# Nanobody substitutions against the probable cyclase FGR4

The binder covered a surface of β-strands on the probable cyclase FGR4 from Gibberella zeae, bordered by a helix and loops and mixing aromatic, aliphatic and charged side chains. All structures and binding outcomes here were predicted by computation, and none was measured.

Target sequence: MAVSPEAAAIIQRKKAQYCRFADSNQWDRFDSIMLPSATFLFHNPDGSVITKGDIEYSWSSTKDWVAFFENEFKTMQTIHILGPAEMGQIAPDEIKAIWAVTYHAGTKEHQGGVHGTGGGHYHETWKKVGDDWFMESLRMERLYWKLLSV

Starting nanobody (VHH): QLQLVESGGGLVQAGGSLRLSCTASGSADAMGWFRQGPGKEREFVAVIILSDGSTYYVDSVKGRFTISRDNAKNTLYLQMNSLKSEDTAVYYCAAIDFGGIGGGLYWGKGTRVTVSS

Computed backbone of the complex, before any changes:
């Protein structure tokens, strides 16, 4: 089932905005991209959930996902670069999208310190709401990460 | 949440030495030291990359400060030699986790180092 040009254009724009809003710390703007009930999972190549201490990288609402990442991103600089999307219609109101991503993250330039680069694939479902599309789920498979000094 | 506890700060004469310690309750991509002098922003001092043991220093401390880690004790050290008055600052242990998805910097409460002339 082919994805309409109109749906593809909306999803491509919103995923680009996802990256820009994260990179520019505009966390209050994610409600324009995601359903309130969106779910999130970030995992290693072996399928294990990424953890940081006691925190698992899994969330069942956009509010919780935004609160976590807003706090994490305030101390660093990032840039996320996407490859072309693979999109497929899986129901009249549901589209699956897959994106390659490569990203850089590091301490803020004026502070010095460290820099890293990583990459992986976003696996998403998008849901139709009226004439618009919103992210319903995001599963991020992290493939690699390398930390460098700068 | 990762916990970081610094110790070893104090008053020291110029030219003297101090050794700072930081015990961490968990793991990160890198651990390091930042410092904040009077009226200044917090600045990078030194870092050790935990995967390969590589170390990096801000130029003003190269040759005088040595960062190291005891993996068994999960403890980070900063050996500070040939101390100068401009090294006076609160020193913060940092855990650095940019593991690509929303890591950041985690800080201890800091330990004060005062270098008197």
């Amino acid at each position: 089932m082919a994805v309409s040009p109109e749906a593809a254009a909306i999803i491509q724009r919103k995923k680009a905005q996802y990256c820009r809003f994260a990179d520019s710390n505009q966390w209050d703007r994610f409600d324009s991209i995601m359903l309130p009930s969106a779910t999130f999972l970030f995992h290693n190549p072996d399928g294990s959930v990424i953890t940081k201490g006691d925190i698992e990288y899994s969330w069942s609402s956009t509010k919780d996902w935004v609160a976590f990442f807003e706090n994490e991103f305030k101390t660093m600089q990032t840039i996320h670069i996407l490859g072309p999307a693979e999109m497929g219609q899986i129901a009249p109101d549901e589209i699956k999208a897959i994106w390659a991503v490569t990203y850089h993250a590091g301490t803020k330039e004026h502070q010095g310190g460290v820099h890293g680069t990583g990459g992986g694939h976003y696996h998403e479902t998008w849901k139709k709401v009226g004439d618009d599309w919103f992210m319903e789920s995001l599963r991020m498979e992290r493939l690699y990460w390398k930390l460098l000094s700068v | 949440q990762l916990q970081l506890v610094e110790s070893g700060g104090g008053l020291v004469q110029a030219g003297g030495s101090l050794r700072l310690s930081c015990t961490a309750s968990g793991s990160a991509d890198a651990m390091g030291w930042f410092r904040q002098g009077p009226g200044k922003e917090r600045e990078f001092v030194a870092v050790i990359i935990l995967s390969d043991g590589s170390t990096y220093y801000v130029d003003s401390v190269k040759g005088r400060f040595t960062i190291s880690r005891d993996n068994a004790k999960n403890t980070l050290y900063l050996q500070m030699n040939s101390l100068k008055s401009e090294d006076t600052a609160v020193y913060y242990c940092a855990a650095i986790d940019f593991g690509g998805i929303g890591g950041g910097l985690y800080w201890g409460k800091g330990t004060r180092v005062t270098v008197s002339s």

Numbering is sequential along each chain and follows no antibody scheme. Each trial made substitutions in the incumbent, the best binder so far, and was compared with it.

## Trial 1: F98->A/G100->S/I101->L

Binder F98 lay against target M76, A105, G106, V114, W145 and L147. G100 grazed target Y103 and W145, and I101 met target F42, Y57 and F69. Replacing them gave a predicted loss. The variant could not be placed reliably on the target, so no contacts explained which substitution mattered.

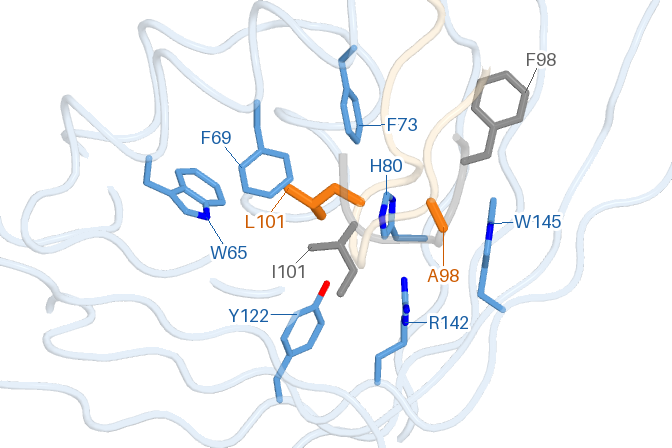
I101->L and F98->A near target F69, R142 and W145, with old side chains gray, new ones orange and target residues blue. Only one of the repeated predictions is pictured each time, with dashes for its possible hydrogen bonds; the description keeps to bonds found in a majority of the models.

## Trial 2: F98->A

Alanine alone replaced the binder ring lying among target M76, V114, W145 and L147. The variant scored below the incumbent, again without a dependable pose. The starting arrangement probably relied on that ring to cover this hydrophobic patch.

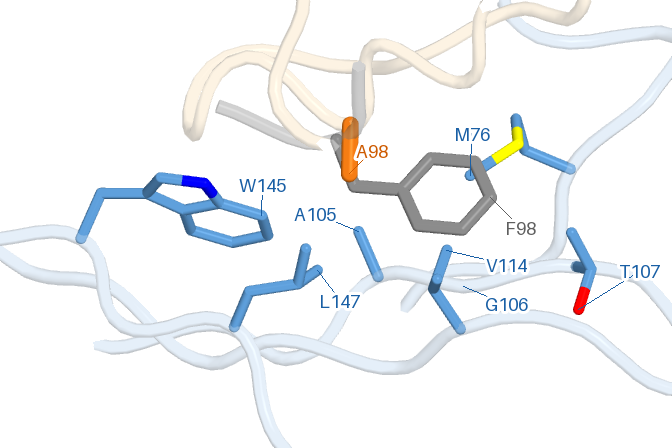
F98->A beside target M76, V114, W145 and L147.

## Trial 3: I96->V/G99->D/L105->Y

Binder I96 touched target V114, while the backbones of G99 and L105 hydrogen-bonded to target R142 and T75, respectively. The substitutions were predicted to strengthen binding and were carried forward.

Those contacts survived. D99 added a hydrogen bond to target Y57, and the larger Y105 reached target T107. These additions may have outweighed hydrogen bonds lost at target H110 and Q111, though no substitution was tested separately.

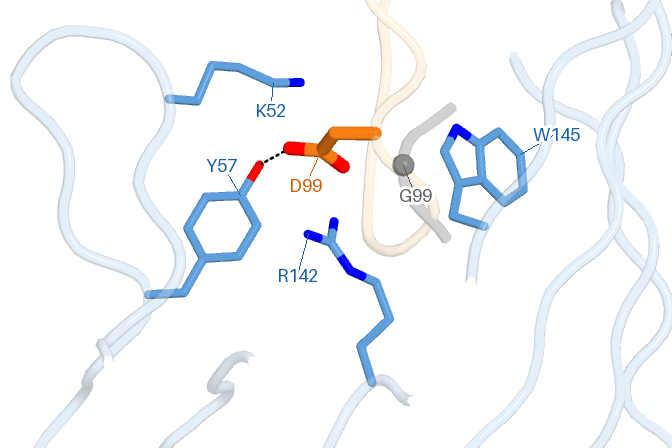
G99->D beside target K52, Y57, R142 and W145.

## Trial 4: A30->W/D99->Y/I101->V

Binder A30 skimmed target V114 and L147, D99 bonded to target Y57 and R142, and I101 nestled among target F42, I50, Y57, F69 and R142. The predicted effect was strongly negative. No reliable pose emerged, leaving crowding by the new aromatic rings as only a guess.

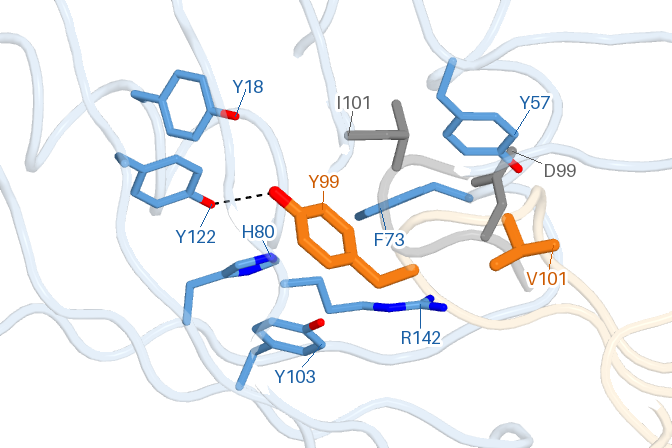
I101->V and D99->Y near target Y57, Y103 and R142, with the old binder laid onto the new pose.

## Trial 5: G102->I

Binder G102 made only glancing contact with target K52, Y57, E72 and M76. Isoleucine came out behind in the prediction. It reached target E72, F73, Y103 and A105, but the binder shifted and lost contacts with target G113, L148 and S149. Accommodating the branched side chain may have cost more than it returned in this loop.

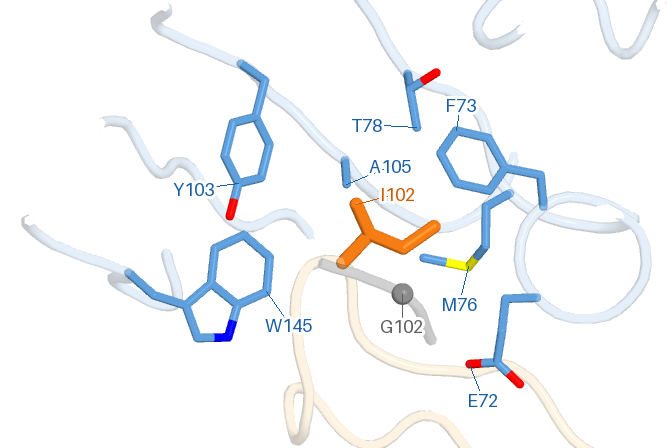
G102->I beside target E72, F73, Y103 and A105.

## Trial 6: D29->Y/F98->W/D99->G/I101->L

Binder D29 grazed target L147, and F98 covered the patch around target V114 and W145. D99 bonded to target Y57 and R142, with I101 beside target F42 and F69. The combination scored far below the incumbent. Without a trustworthy pose, the cause remained unresolved.

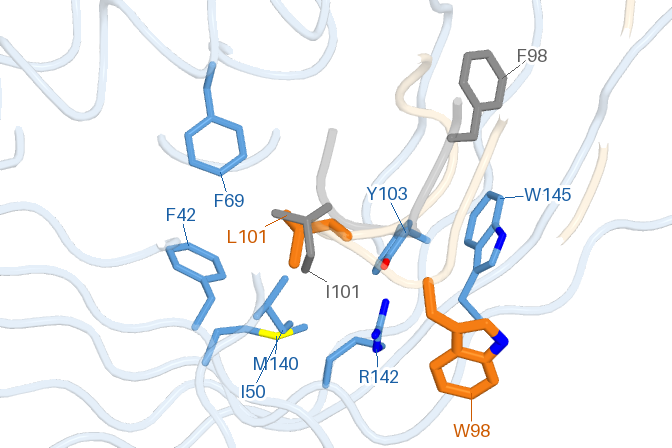
I101->L and F98->W near target F42, F69 and W145.

## Trial 7: D29->F/G100->S/I101->L/G102->I

Binder D29 and G102 scarcely met the target. The G100 backbone bonded to target Y103, and I101 lay against target F42, Y57 and F69. This set brought a predicted gain and became the incumbent.

In a shifted pose, F29 covered target V114, L147 and L148, a hydrophobic surface better suited to a ring than a carboxylate. The S100 backbone bonded to target R142 and W145. L101 kept the aromatic neighbours and took over the bond to target Y103, while I102 met target F73 and M76. Since G102->I alone had scored lower, its companions probably helped the loop settle differently.

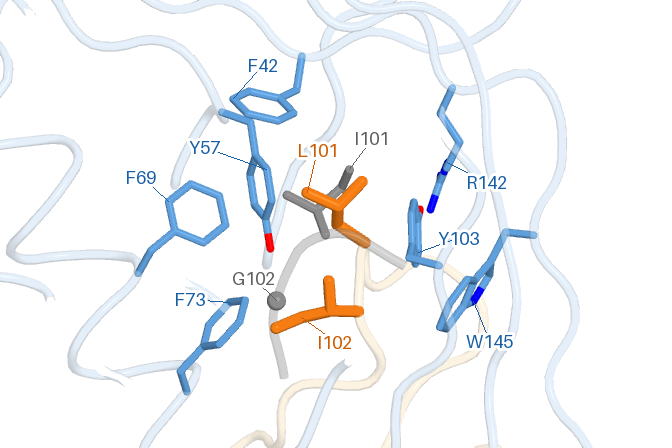
I101->L and G102->I among target F42, Y57, F69 and F73.

## Trial 8: I102->Y/G104->S/Y105->F

Binder I102 rested on target F73 and M76, and G104 brushed target K52, E72 and M76. Y105 hydrogen-bonded to target T107. A large predicted loss followed.

Y102 bonded to target H80 and S104 to target K52, but the pose moved and F29 left target V114 and L148. F105, lacking a hydroxyl, touched target T107 without bonding. Either loss could have offset the new bonds.

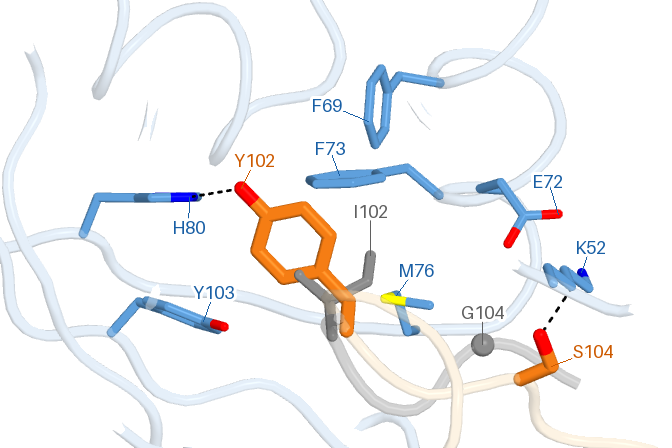
I102->Y and G104->S near target K52, F73 and H80.

## Trial 9: D97->E/F98->G/I102->Y/Y105->F

Binder D97 and F98 only skirted target L147 in the incumbent's pose. I102 touched target F73 and M76, and Y105 bonded to target T107. The substitutions were predicted to weaken binding.

E97 reached target K52 and G53, the G98 backbone bonded to target W145, and Y102 again found target H80. The missing hydroxyl at binder position 105 was a suspect shared with the previous trial, although glycine might also have loosened the loop.

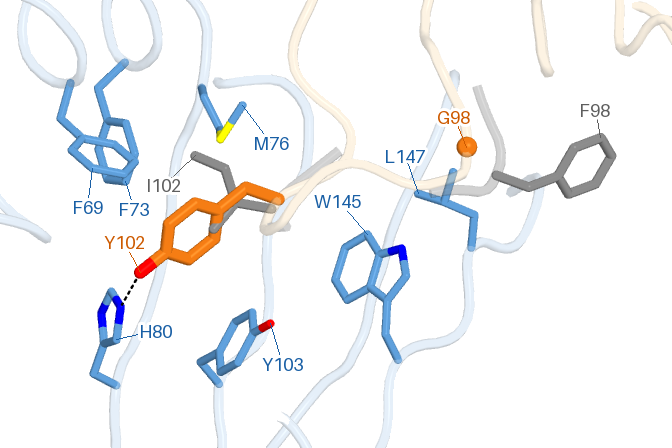
I102->Y and F98->G near target H80, W145 and L147.

## Trial 10: I102->Y

Only binder I102, against target F73 and M76, was replaced. Tyrosine came out slightly ahead in the prediction and was kept.

It extended to target F69, T78, H80, Y103 and A105 and hydrogen-bonded to H80. A ring with a polar tip seemed to suit this largely hydrophobic pocket. The losses in trials 8 and 9 therefore probably involved the accompanying substitutions.

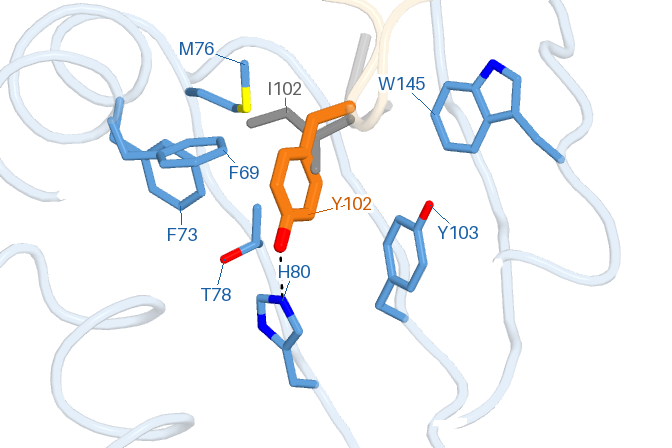
I102->Y among target F69, F73, T78 and H80.

## Trial 11: V47->H/Y56->N/S100->Y/Y102->L

Binder V47 grazed target G113 and V114, and Y56 lay on target G112, G113 and V150. S100 contacted target K52 and R142, while Y102 filled the pocket at target H80. The predicted effect was negative.

The binder shifted, with H47 bonding to target G113 and S149, and N56 to target V150. Y100 occupied the patch around target V114, and L102 moved to target I50, Y57 and R142. Leaving the pocket, along with L101's departure from target F42, plausibly outweighed these additions.

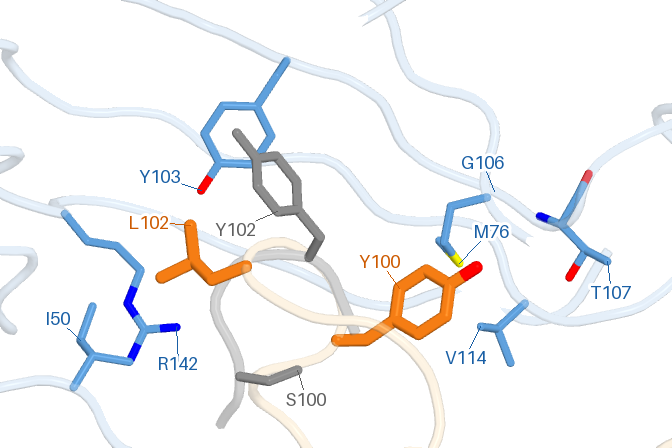
Y102->L and S100->Y near target I50, V114 and R142.

## Trial 12: F98->E

Binder F98 now engaged target W145 through a backbone hydrogen bond. Glutamate scored above the incumbent and was carried forward.

E98 preserved that bond and lay against target L147. It formed no salt bridge, and the contacts did not fully explain the gain. The ring that mattered in trial 2 had apparently become dispensable after the pose changed.

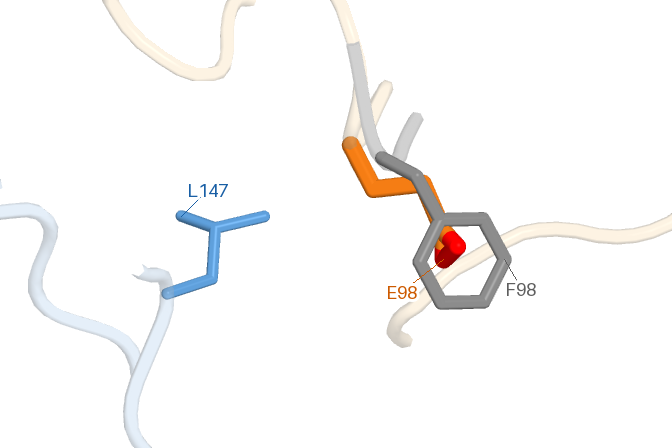
F98->E beside target L147.

## Trial 13: Y102->I

Binder Y102, spanning the pocket and bonded to target H80, reverted to isoleucine. The result was a predicted loss. I102 retained only target F73, supporting the inference that tyrosine's reach and hydroxyl were useful here.

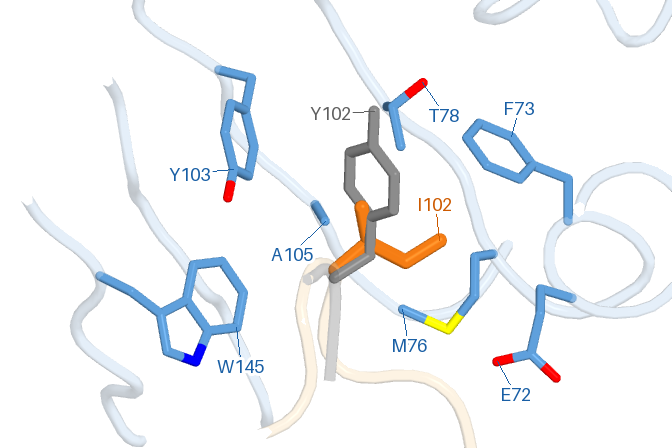
Y102->I near target F73, M76, T78 and Y103.

## Trial 14: G104->S

Binder G104 sat at the fringe of target K52, E72 and M76. Serine scored about level, and the incumbent stayed. S104 touched target K52 and hydrogen-bonded to target E72, perhaps merely replacing bonds to water.

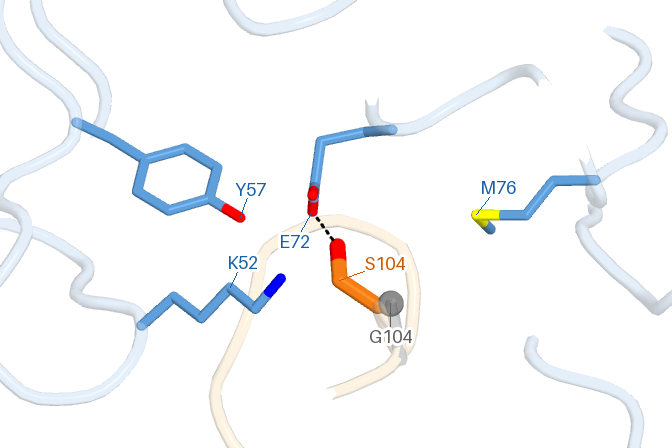
G104->S beside target K52, E72 and M76.

## Trial 15: F29->N/Y56->L/E98->V

Binder F29 covered target V114, L147 and L148, Y56 met target G113 and V150, and E98 contacted target W145 and L147. The variant came out far behind in the prediction.

N29 kept only target L147, L56 moved to target H110 and G112, and V98 lost the backbone bond to target W145. Thinner coverage of the target's last strand was a likely cause, though not attributable to one substitution.

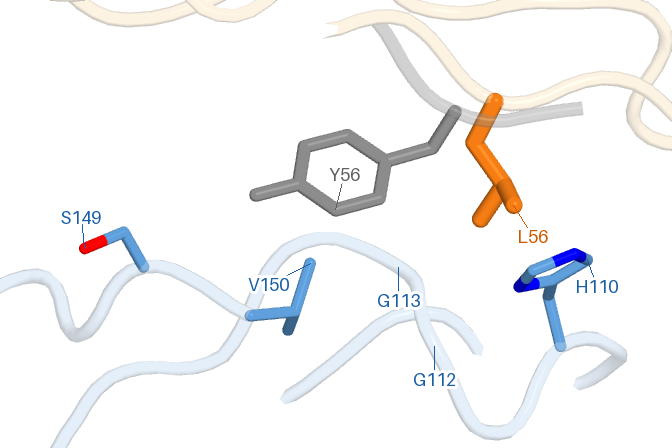
Y56->L near target H110, G112, G113 and V150.

## Trial 16: D97->E

Binder D97 hardly reached target T51, K52 and L147. Lengthening it left predicted binding essentially unchanged, so aspartate remained. E97 only brushed target G53 and L147, suggesting a peripheral position.

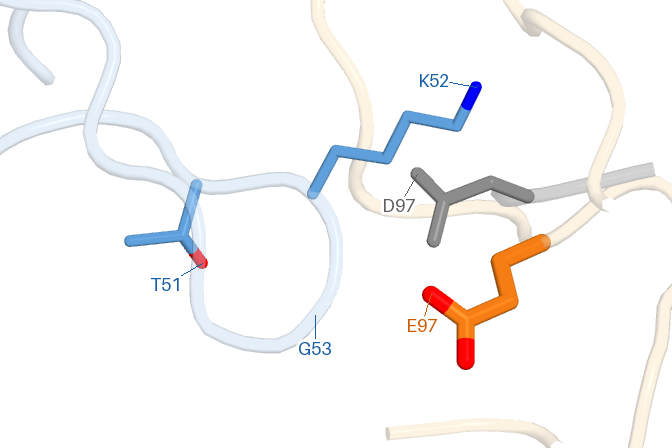
D97->E beside target T51, K52 and G53.

## Trial 17: F29->Y/S100->G/Y102->I/Y105->L

Binder F29 lay on target V114, L147 and L148, while S100, Y102 and Y105 bonded to target R142, H80 and T107, respectively. The set was predicted to weaken binding greatly.

In a shifted pose, Y29 added a bond to target S149, G100 to target T51, and L105 to target T75. I102 stayed in the pocket, but the tyrosine bonds to target H80 and T107 were gone, which may have contributed.

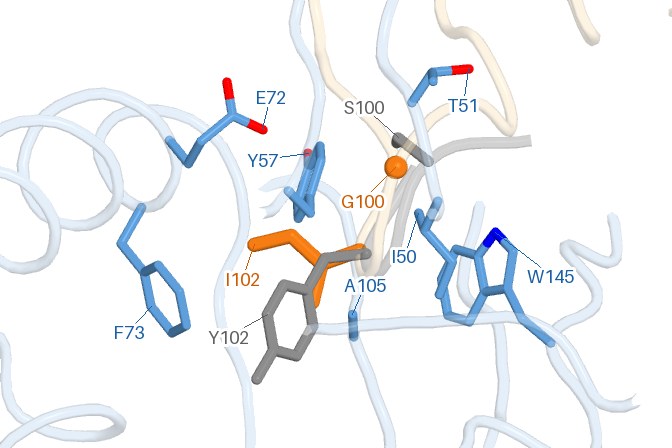
Y102->I and S100->G near target T51, F73 and A105.

## Trial 18: D99->V

Binder D99 held target R142 through its backbone. The predicted effect of valine was roughly neutral, and the incumbent was retained. V99 made the same bond, suggesting that the carboxylate mattered little in this pose.

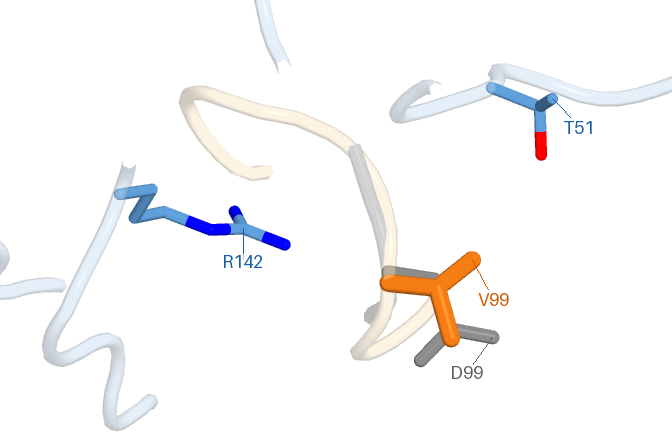
D99->V beside target T51 and R142.

## The final design and what the predictions favored

The best design came from trial 12 and scored far above the start, with a confidently predicted interface. It carried D29->F/I96->V/F98->E/G99->D/G100->S/I101->L/G102->Y/L105->Y.

Final sequence: QLQLVESGGGLVQAGGSLRLSCTASGSAFAMGWFRQGPGKEREFVAVIILSDGSTYYVDSVKGRFTISRDNAKNTLYLQMNSLKSEDTAVYYCAAVDEDSLYGGYYWGKGTRVTVSS

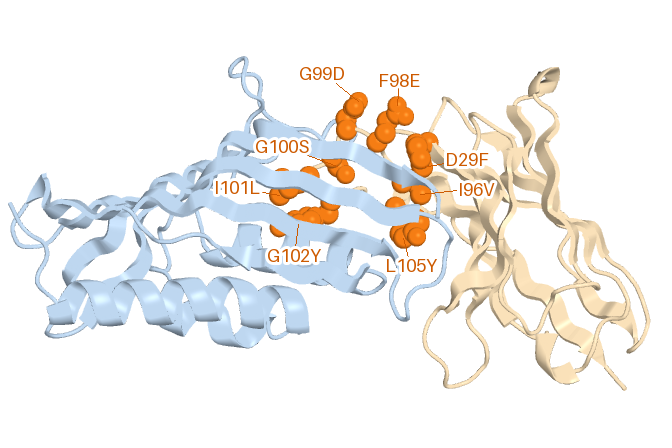
The final complex, with the target pale blue, the binder pale orange and side chains that differ from the start as orange spheres.

The predictions favored a binder loop anchored by aliphatic L101 against target F42, Y57 and F69, and by Y102 reaching through the neighbouring pocket to target H80. Binder positions 98 to 100 supplied backbone bonds to target W145 and R142. Position 98 preferred phenylalanine to alanine in the starting pose, but glutamate to phenylalanine in the later one.

On evidence from combined substitutions only, the predictions also favored a hydrophobic ring at binder position 29 over target V114, L147 and L148, with Y56 beside target V150 and Y105 bonded to target T107. Binder positions 97, 99 and 104 tolerated the single substitutions tried. The changes to avoid were shortening Y102, combinations that removed the Y105 hydroxyl or the rings at 29 and 56, and gaining new contacts at the price of dislodging these anchors.